Designing a minibinder for a pentapeptide repeat protein

The target is a pentapeptide repeat-containing protein from Gammaproteobacteria, possibly a single domain of it.

Target sequence: MHDDADSRLVELLCQGRVAAFNEARAGMEAPSIRGADLCAADLRELDARNLDMRDCHLRRADLRGLDLSTARLEGCSLAEARVSGALFPADFSAEELNLSLSHGTRLRRR

Starting design, a 69-residue minibinder: NNAFEYIAVPSKAGVMIMPDVDLLKPEEAEKEFIVVLNEFKKLSKEEKKEFLKSFREVIKEKLKELEEQ

Computed backbone of the complex, before any changes:
Amino acid sequence: MHDDADSRLVELLCQGRVAAFNEARAGMEAPSIRGADLCAADLRELDARNLDMRDCHLRRADLRGLDLSTARLEGCSLAEARVSGALFPADFSAEELNLSLSHGTRLRRR
Amino acid sequence: NNAFEYIAVPSKAGVMIMPDVDLLKPEEAEKEFIVVLNEFKKLSKEEKKEFLKSFREVIKEKLKELEEQ
Repeated sequence: MHDDADSRLVELLCQGRVAAFNEARAGMEAPSIRGADLCAADLRELDARNLDMRDCHLRRADLRGLDLSTARLEGCSLAEARVSGALFPADFSAEELNLSLSHGTRLRRR
Repeated sequence: NNAFEYIAVPSKAGVMIMPDVDLLKPEEAEKEFIVVLNEFKKLSKEEKKEFLKSFREVIKEKLKELEEQ
């Protein structure tokens, strides 16, 4: 099902407008940007609470300091992403995360 | 064995990512660690304890790897 609110959210992130994204999603319980191409995007300060980010392309994206613990990240690829201080969901292993960060494999939950 | 650019520190709250200083220039390492310190400061007392216990185990594993080289 098409959701105009979710399409707007993706557009905001592709434009580098993280603060506007955070305002637009504020009332949404489970916003989705599934499948978005966010390669090289600066996503610092993103409000990722309950965000469906499955299948996103995050190569070289800047995710430093993000709380991703409640986001859905299955299928994301993270090669060369900046991730210092980020908090990932507990249901991904350190090994799976390291493999995606170094080789760009798509994330799988345990 | 590939050298990892990052160290993953698992906990019940999530997996926190730390830079691997062996792979970074000193200026770069400083900037990355400032981010980690800022996030660590946001943790509750109990979350800090859990993180530190988990980090100790990761350090033990790293030391074991170095001793086997």

The binder's second strand lies along the target's G85 to F88 strand, held by backbone hydrogen bonds from V15 and I17. Its first helix sets E32, V35, V36 and E39 against the target's R64, G65, R82, S84 and G85. Binder Y6 sits in a loop near target V83 and L101, and binder A8 rests on target A94.

Every structure and outcome here comes from computer prediction, and none from an assay. Each design mutates one binder residue in the current lead, the best design so far, and is compared with it.

1. Problem: The mutation is F to S at position 4, a loop residue that only grazes target S102. True or false: this is predicted to favor binding. Solution: False; predicted binding is about the same, and the starting design remains the lead. S4 grazes S102 too, so the aromatic ring probably contributes little.

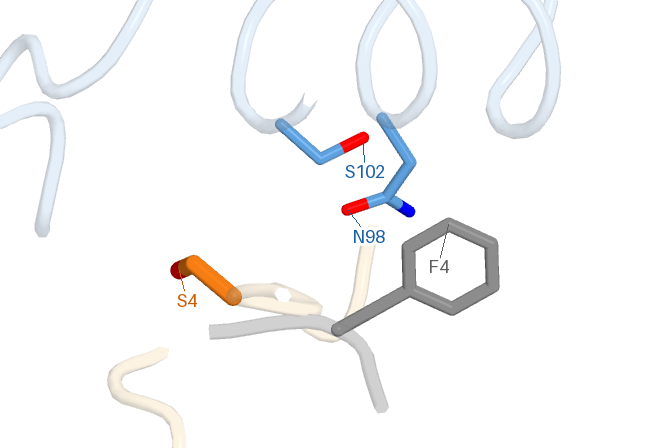
F to S at position 4 near target N98 and S102, with the old side chain gray, the new one orange and target residues blue. Here and below, any dashes link polar atoms that lie close in one sampled model; a bond that most other predictions lack is treated as absent in the text.

2. Problem: On the first helix, E39 packs against target G65 and G85. Is E to K at position 39 bad news for predicted binding? Solution: No, it is neutral news, and the lead stays. K39 trades that packing for a hydrogen bond to the backbone of G65. Since reversing the charge matters so little, this site seems not to need an acid.

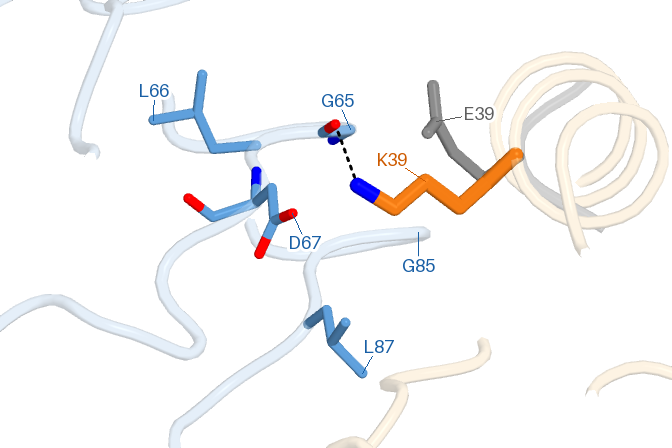
E to K at position 39, with target G65, D67, G85 and L87.

3. Problem: Binder Y6 hydrogen-bonds to the backbone of target A81 and V83 and packs against V83, S84 and L101. Does Y to S at position 6 tend to improve or spoil modelled binding? Solution: It tends to spoil it, so the mutation is dropped. S6 makes a backbone hydrogen bond to target N98, and binder M16 gains contact with G85, but the tyrosine's contacts vanish. Serine is probably too short to cover that surface.

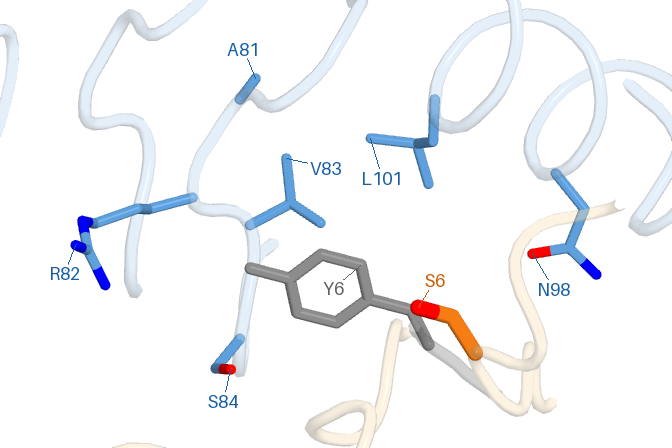
Y to S at position 6, with target A81, V83, S84, N98 and L101.

4. Problem: Binder A13, in a loop, just brushes target S69 and L87. Tag the predicted binding of A to V at position 13 as better, worse or a tie. Solution: A tie, leaving the lead unchanged. V13 brushes the same residues, and its extra carbons apparently find nothing to pack against.

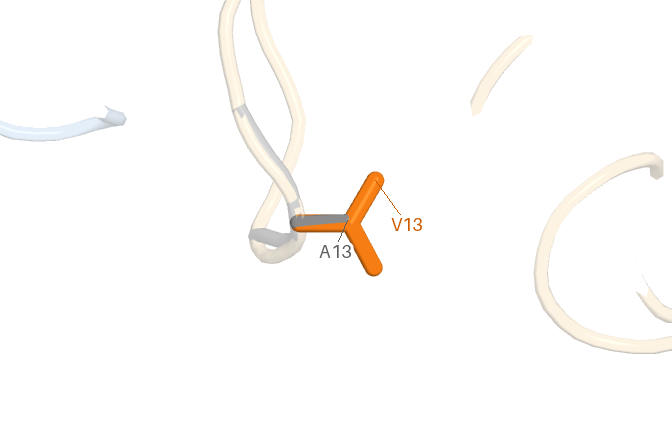
A to V at position 13, with no target residue close enough to be drawn.

5. Problem: Binder E32, on the first helix, forms salt bridges with target R64 and R82, and both hydrogen-bonds to and packs against S84. Is predicted binding preserved with E to M at position 32? Solution: No, it is greatly reduced, and the lead stands. The prediction cannot place this variant reliably, so its contacts are unknown. A likely cause is that uncharged methionine cannot form salt bridges with the two arginines.

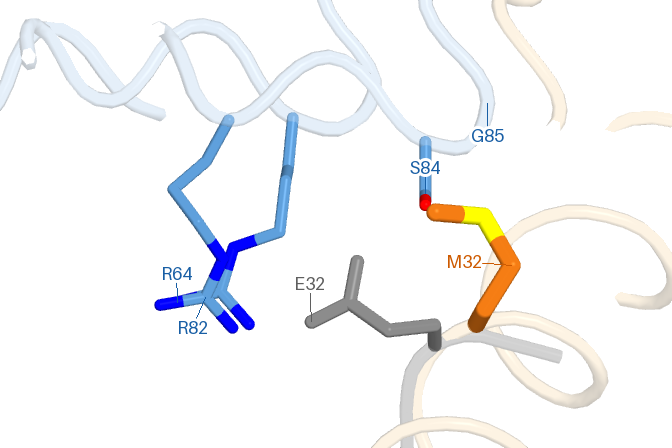
E to M at position 32, the variant laid onto the earlier design's pose, with target R64, R82 and S84.

6. Problem: The mutation is E to M at position 39, where the helix glutamate lies against target G65 and G85. True or false: this is expected to favor binding. Solution: True, by a large margin, and this design becomes the current lead. M39 packs against target D67, G85 and L87, while binder V36 shifts its contact from S84 to G85. A flexible, nonpolar side chain probably suits the surface around L87 better than charged glutamate or lysine does.

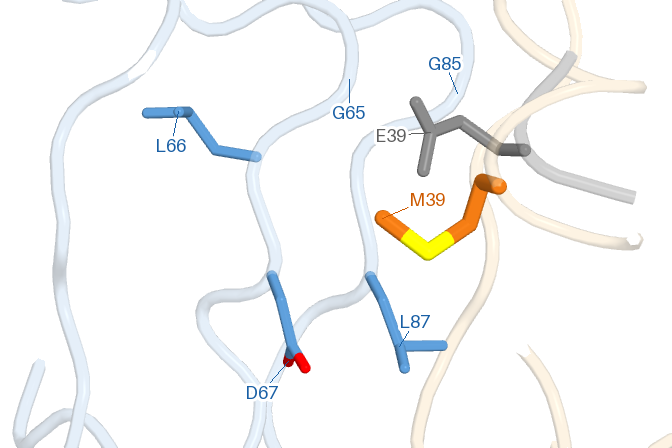
E to M at position 39, with target G65, D67, G85 and L87.

7. Problem: In the lead, which now carries M39, E32 still pairs with target R64 and R82 and contacts S84. Is E to R at position 32 bad news for modelled binding? Solution: Yes, it suffers, and E32 is retained. R32 still packs against S84, but loses the salt bridges and hydrogen bond and brings a positive charge close to R82. Together with the methionine result, this suggests a need for negative charge here.

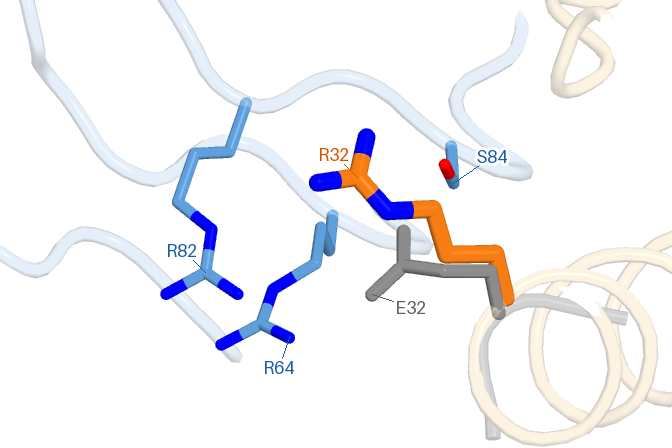
E to R at position 32, with target R64, R82 and S84.

8. Problem: On the second strand, I17 packs against target V83 and F88 and shares backbone hydrogen bonds with G85 and A86. Would I to V at position 17 tend to improve or spoil predicted binding? Solution: It seems to do neither, so the lead keeps I17. V17 makes all the same contacts. Both residues are nonpolar, branched and well suited to strands, which may explain the easy exchange.

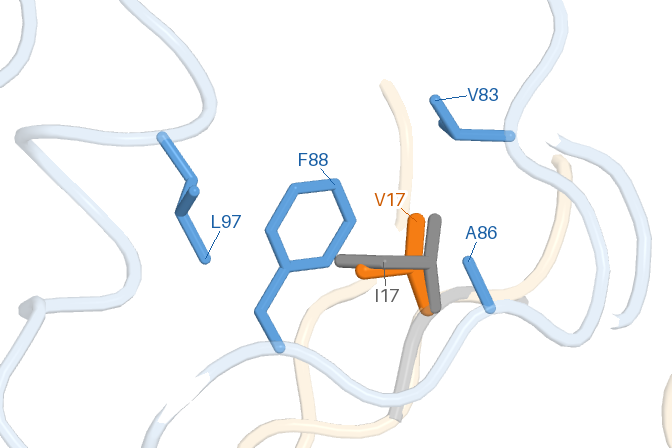
I to V at position 17, with target V83, A86, F88 and L97.

9. Problem: N1, at the binder's tip, has no consistent contact with the target. For computed binding, is N to P at position 1 better, worse or a tie? Solution: A tie, and the lead is unchanged. P1 makes no lasting contact either, so its rigid ring presumably has little bearing on the interface.

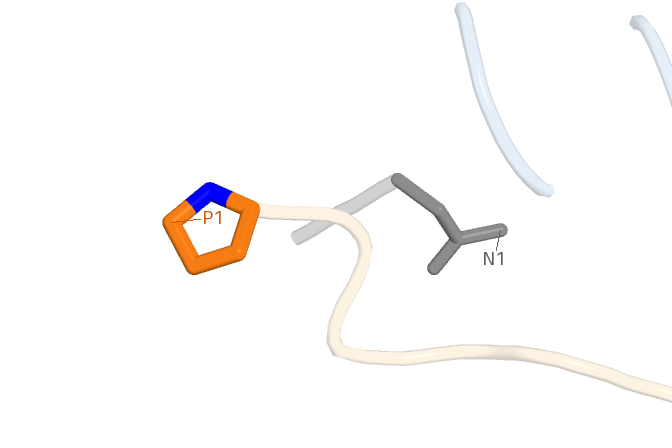
N to P at position 1, the old binder laid onto the new pose, with no target residue close enough to be drawn.

10. Problem: Binder V35 packs against target R64 from the first helix. Is predicted binding preserved with V to G at position 35? Solution: No, it is reduced, and V35 stays. G35 loses the R64 contact and only skims G65 and G85. Removing the side chain probably leaves a gap, and glycine may also loosen the helix.

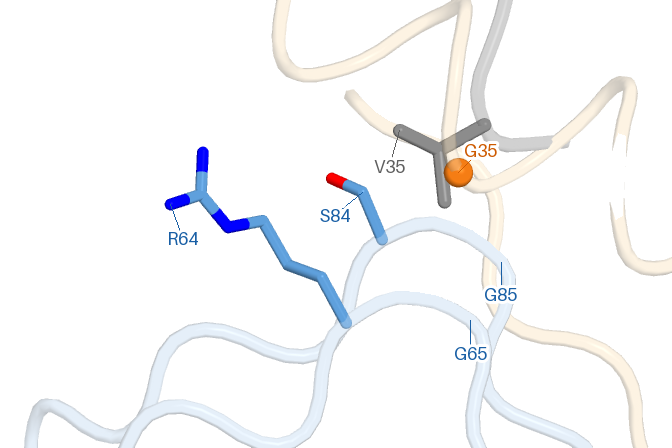
V to G at position 35, with target R64, G65, S84 and G85.

11. Problem: The mutation is N to W at position 1, where asparagine has no regular partner on the target. True or false: this is predicted to favor binding. Solution: False; modelled binding is essentially unaffected, and the lead holds. W1 also finds no stable contact. As with proline, the position appears too peripheral to matter.

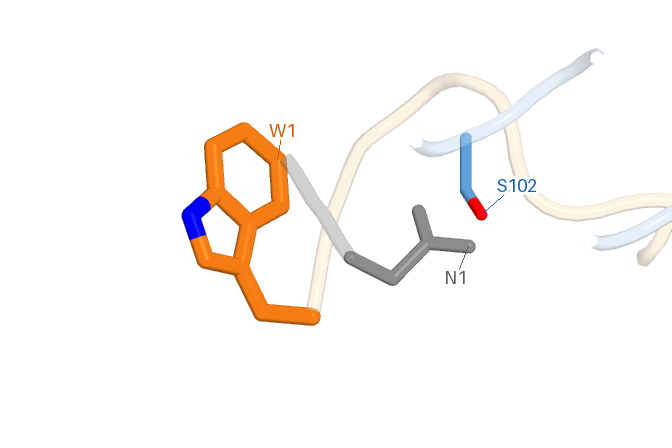
N to W at position 1, with target S102.

12. Problem: The helix residue E32 bridges target R64 and R82 and hydrogen-bonds to S84. Is E to D at position 32 bad news for predicted binding? Solution: No, good news: it rises, and this design, with D32 and M39, becomes the current lead. D32 keeps both salt bridges and the S84 contacts. Elsewhere in the binder, Y6 gains a backbone hydrogen bond to target N98 and M16 packs against G85, while M39 loses its G85 contact. The shorter acid may let the binder settle more favorably, though its own contacts do not explain the gain.

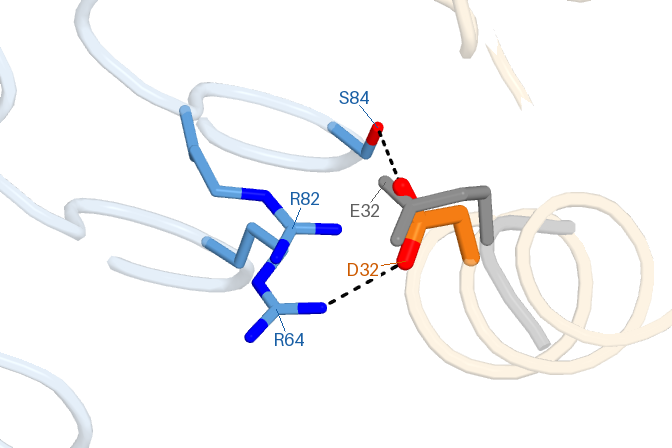
E to D at position 32, with target R64, R82 and S84.

13. Problem: V35, on the same helix face as D32, rests on target R64. Does V to F at position 35 tend to improve or spoil expected binding? Solution: Apparently neither, so the lead keeps valine. F35 retains R64 and also reaches target R44 and G65, without a clear benefit. Given the glycine result, covering R64 seems to count for more than added bulk.

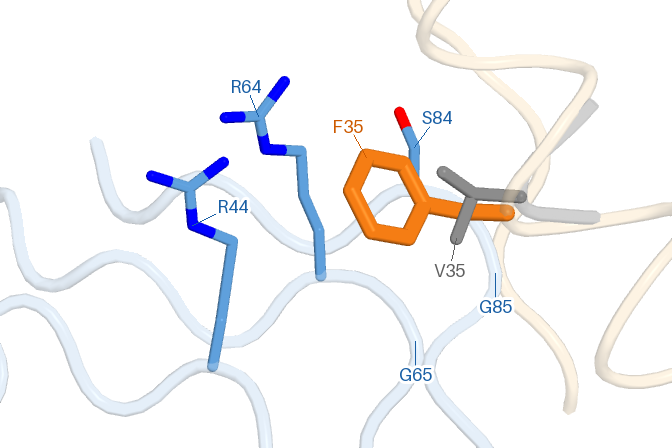
V to F at position 35, with target R44, R64 and G65.

14. Problem: In the current lead, helix residue V36 packs against target G85. Tag the predicted binding of V to Y at position 36 as better, worse or a tie. Solution: Worse, by a wide margin, and the mutation is discarded. Y36 makes only glancing contact with G85, and binder M16 loses its packing there too. The large ring probably does not fit where the helix comes close to the target strand.

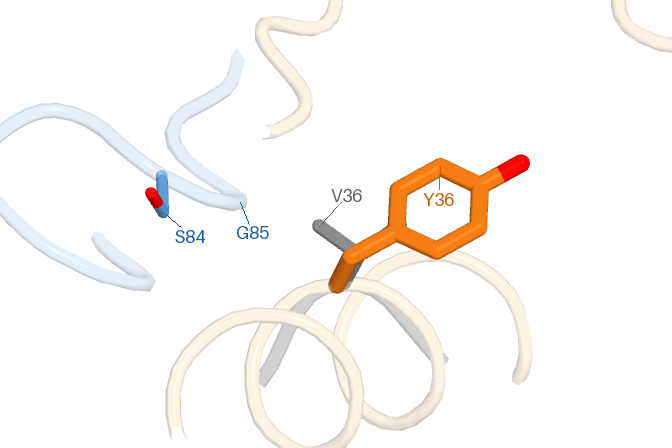
V to Y at position 36, with target S84 and G85.

15. Problem: The lead's loop residue F4 lightly touches target N98 and S102. Is modelled binding preserved with F to N at position 4? Solution: Yes, essentially preserved, and the lead stays as it is. N4 has no persistent target contact. Like serine, it suggests that the ring's faint contacts are dispensable.

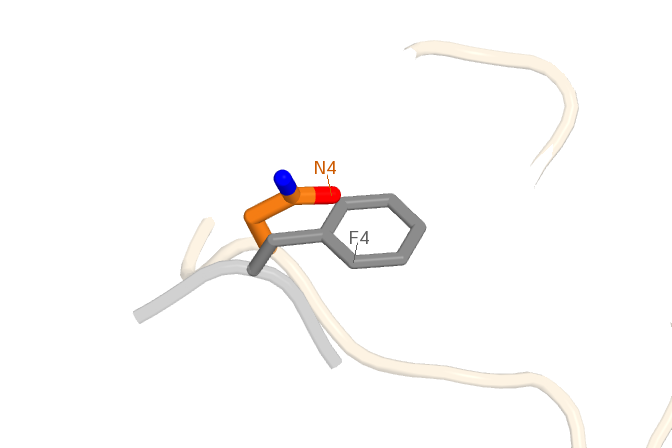
F to N at position 4, with no target residue close enough to be drawn.

16. Problem: On the second strand, V15 pairs its backbone with target F88 and packs against L97. True or false: V to I at position 15 is predicted to favor binding. Solution: False; predicted binding is about level, so V15 remains. I15 keeps both interactions and adds packing against target F92 and S93. There seems to be room for the extra carbon, but the added contacts bring no evident advantage.

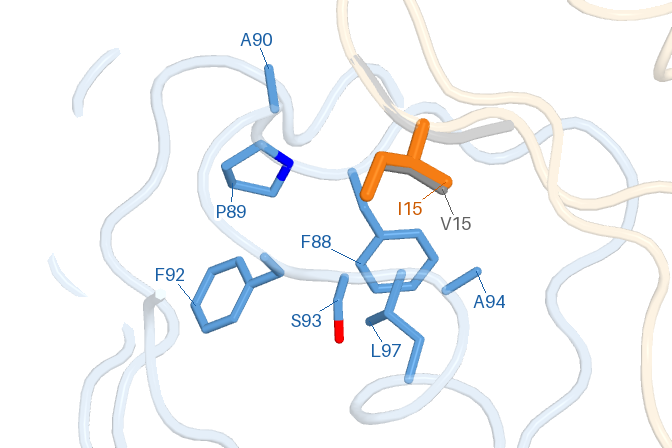
V to I at position 15, with target F88, F92, S93 and L97.

The best design overall carries two mutations, E to M at position 39 and E to D at position 32. Its interface is modelled with confidence, and its predicted binding is far better than that of the starting design.

Final sequence: NNAFEYIAVPSKAGVMIMPDVDLLKPEEAEKDFIVVLNMFKKLSKEEKKEFLKSFREVIKEKLKELEEQ

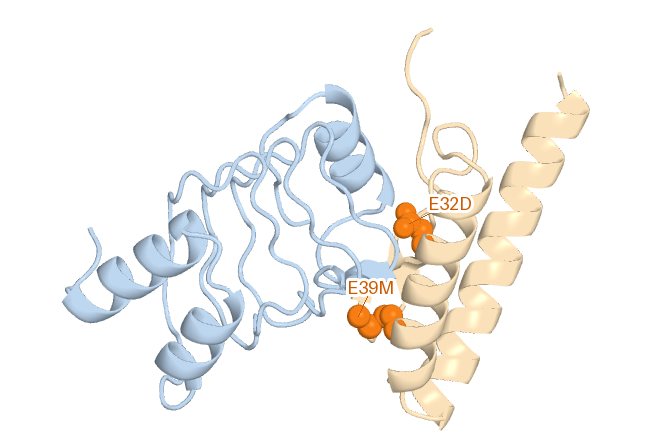
The final complex, with the target pale blue, the binder pale orange and the side chains that differ from the start as orange spheres.

For this target, the predictions favor an acid at binder position 32, preferably aspartate, facing target R64, R82 and S84. They favor methionine over glutamate or lysine at position 39, where it reaches target L87. Between these, position 35 needs a side chain that covers R64, with valine or phenylalanine serving, and position 36 does best with compact valine against G85.

On the binder strand, valine or isoleucine suits positions 15 and 17, maintaining backbone pairing and nonpolar packing against target L97, V83 and F88. Tyrosine is favored over serine at position 6, beside target L101, while the mutations tried at positions 1, 4 and 13 make little difference. The predictions advise against serine at position 6, a nonpolar or positive residue at 32, glycine at 35 and a bulky ring such as tyrosine at 36.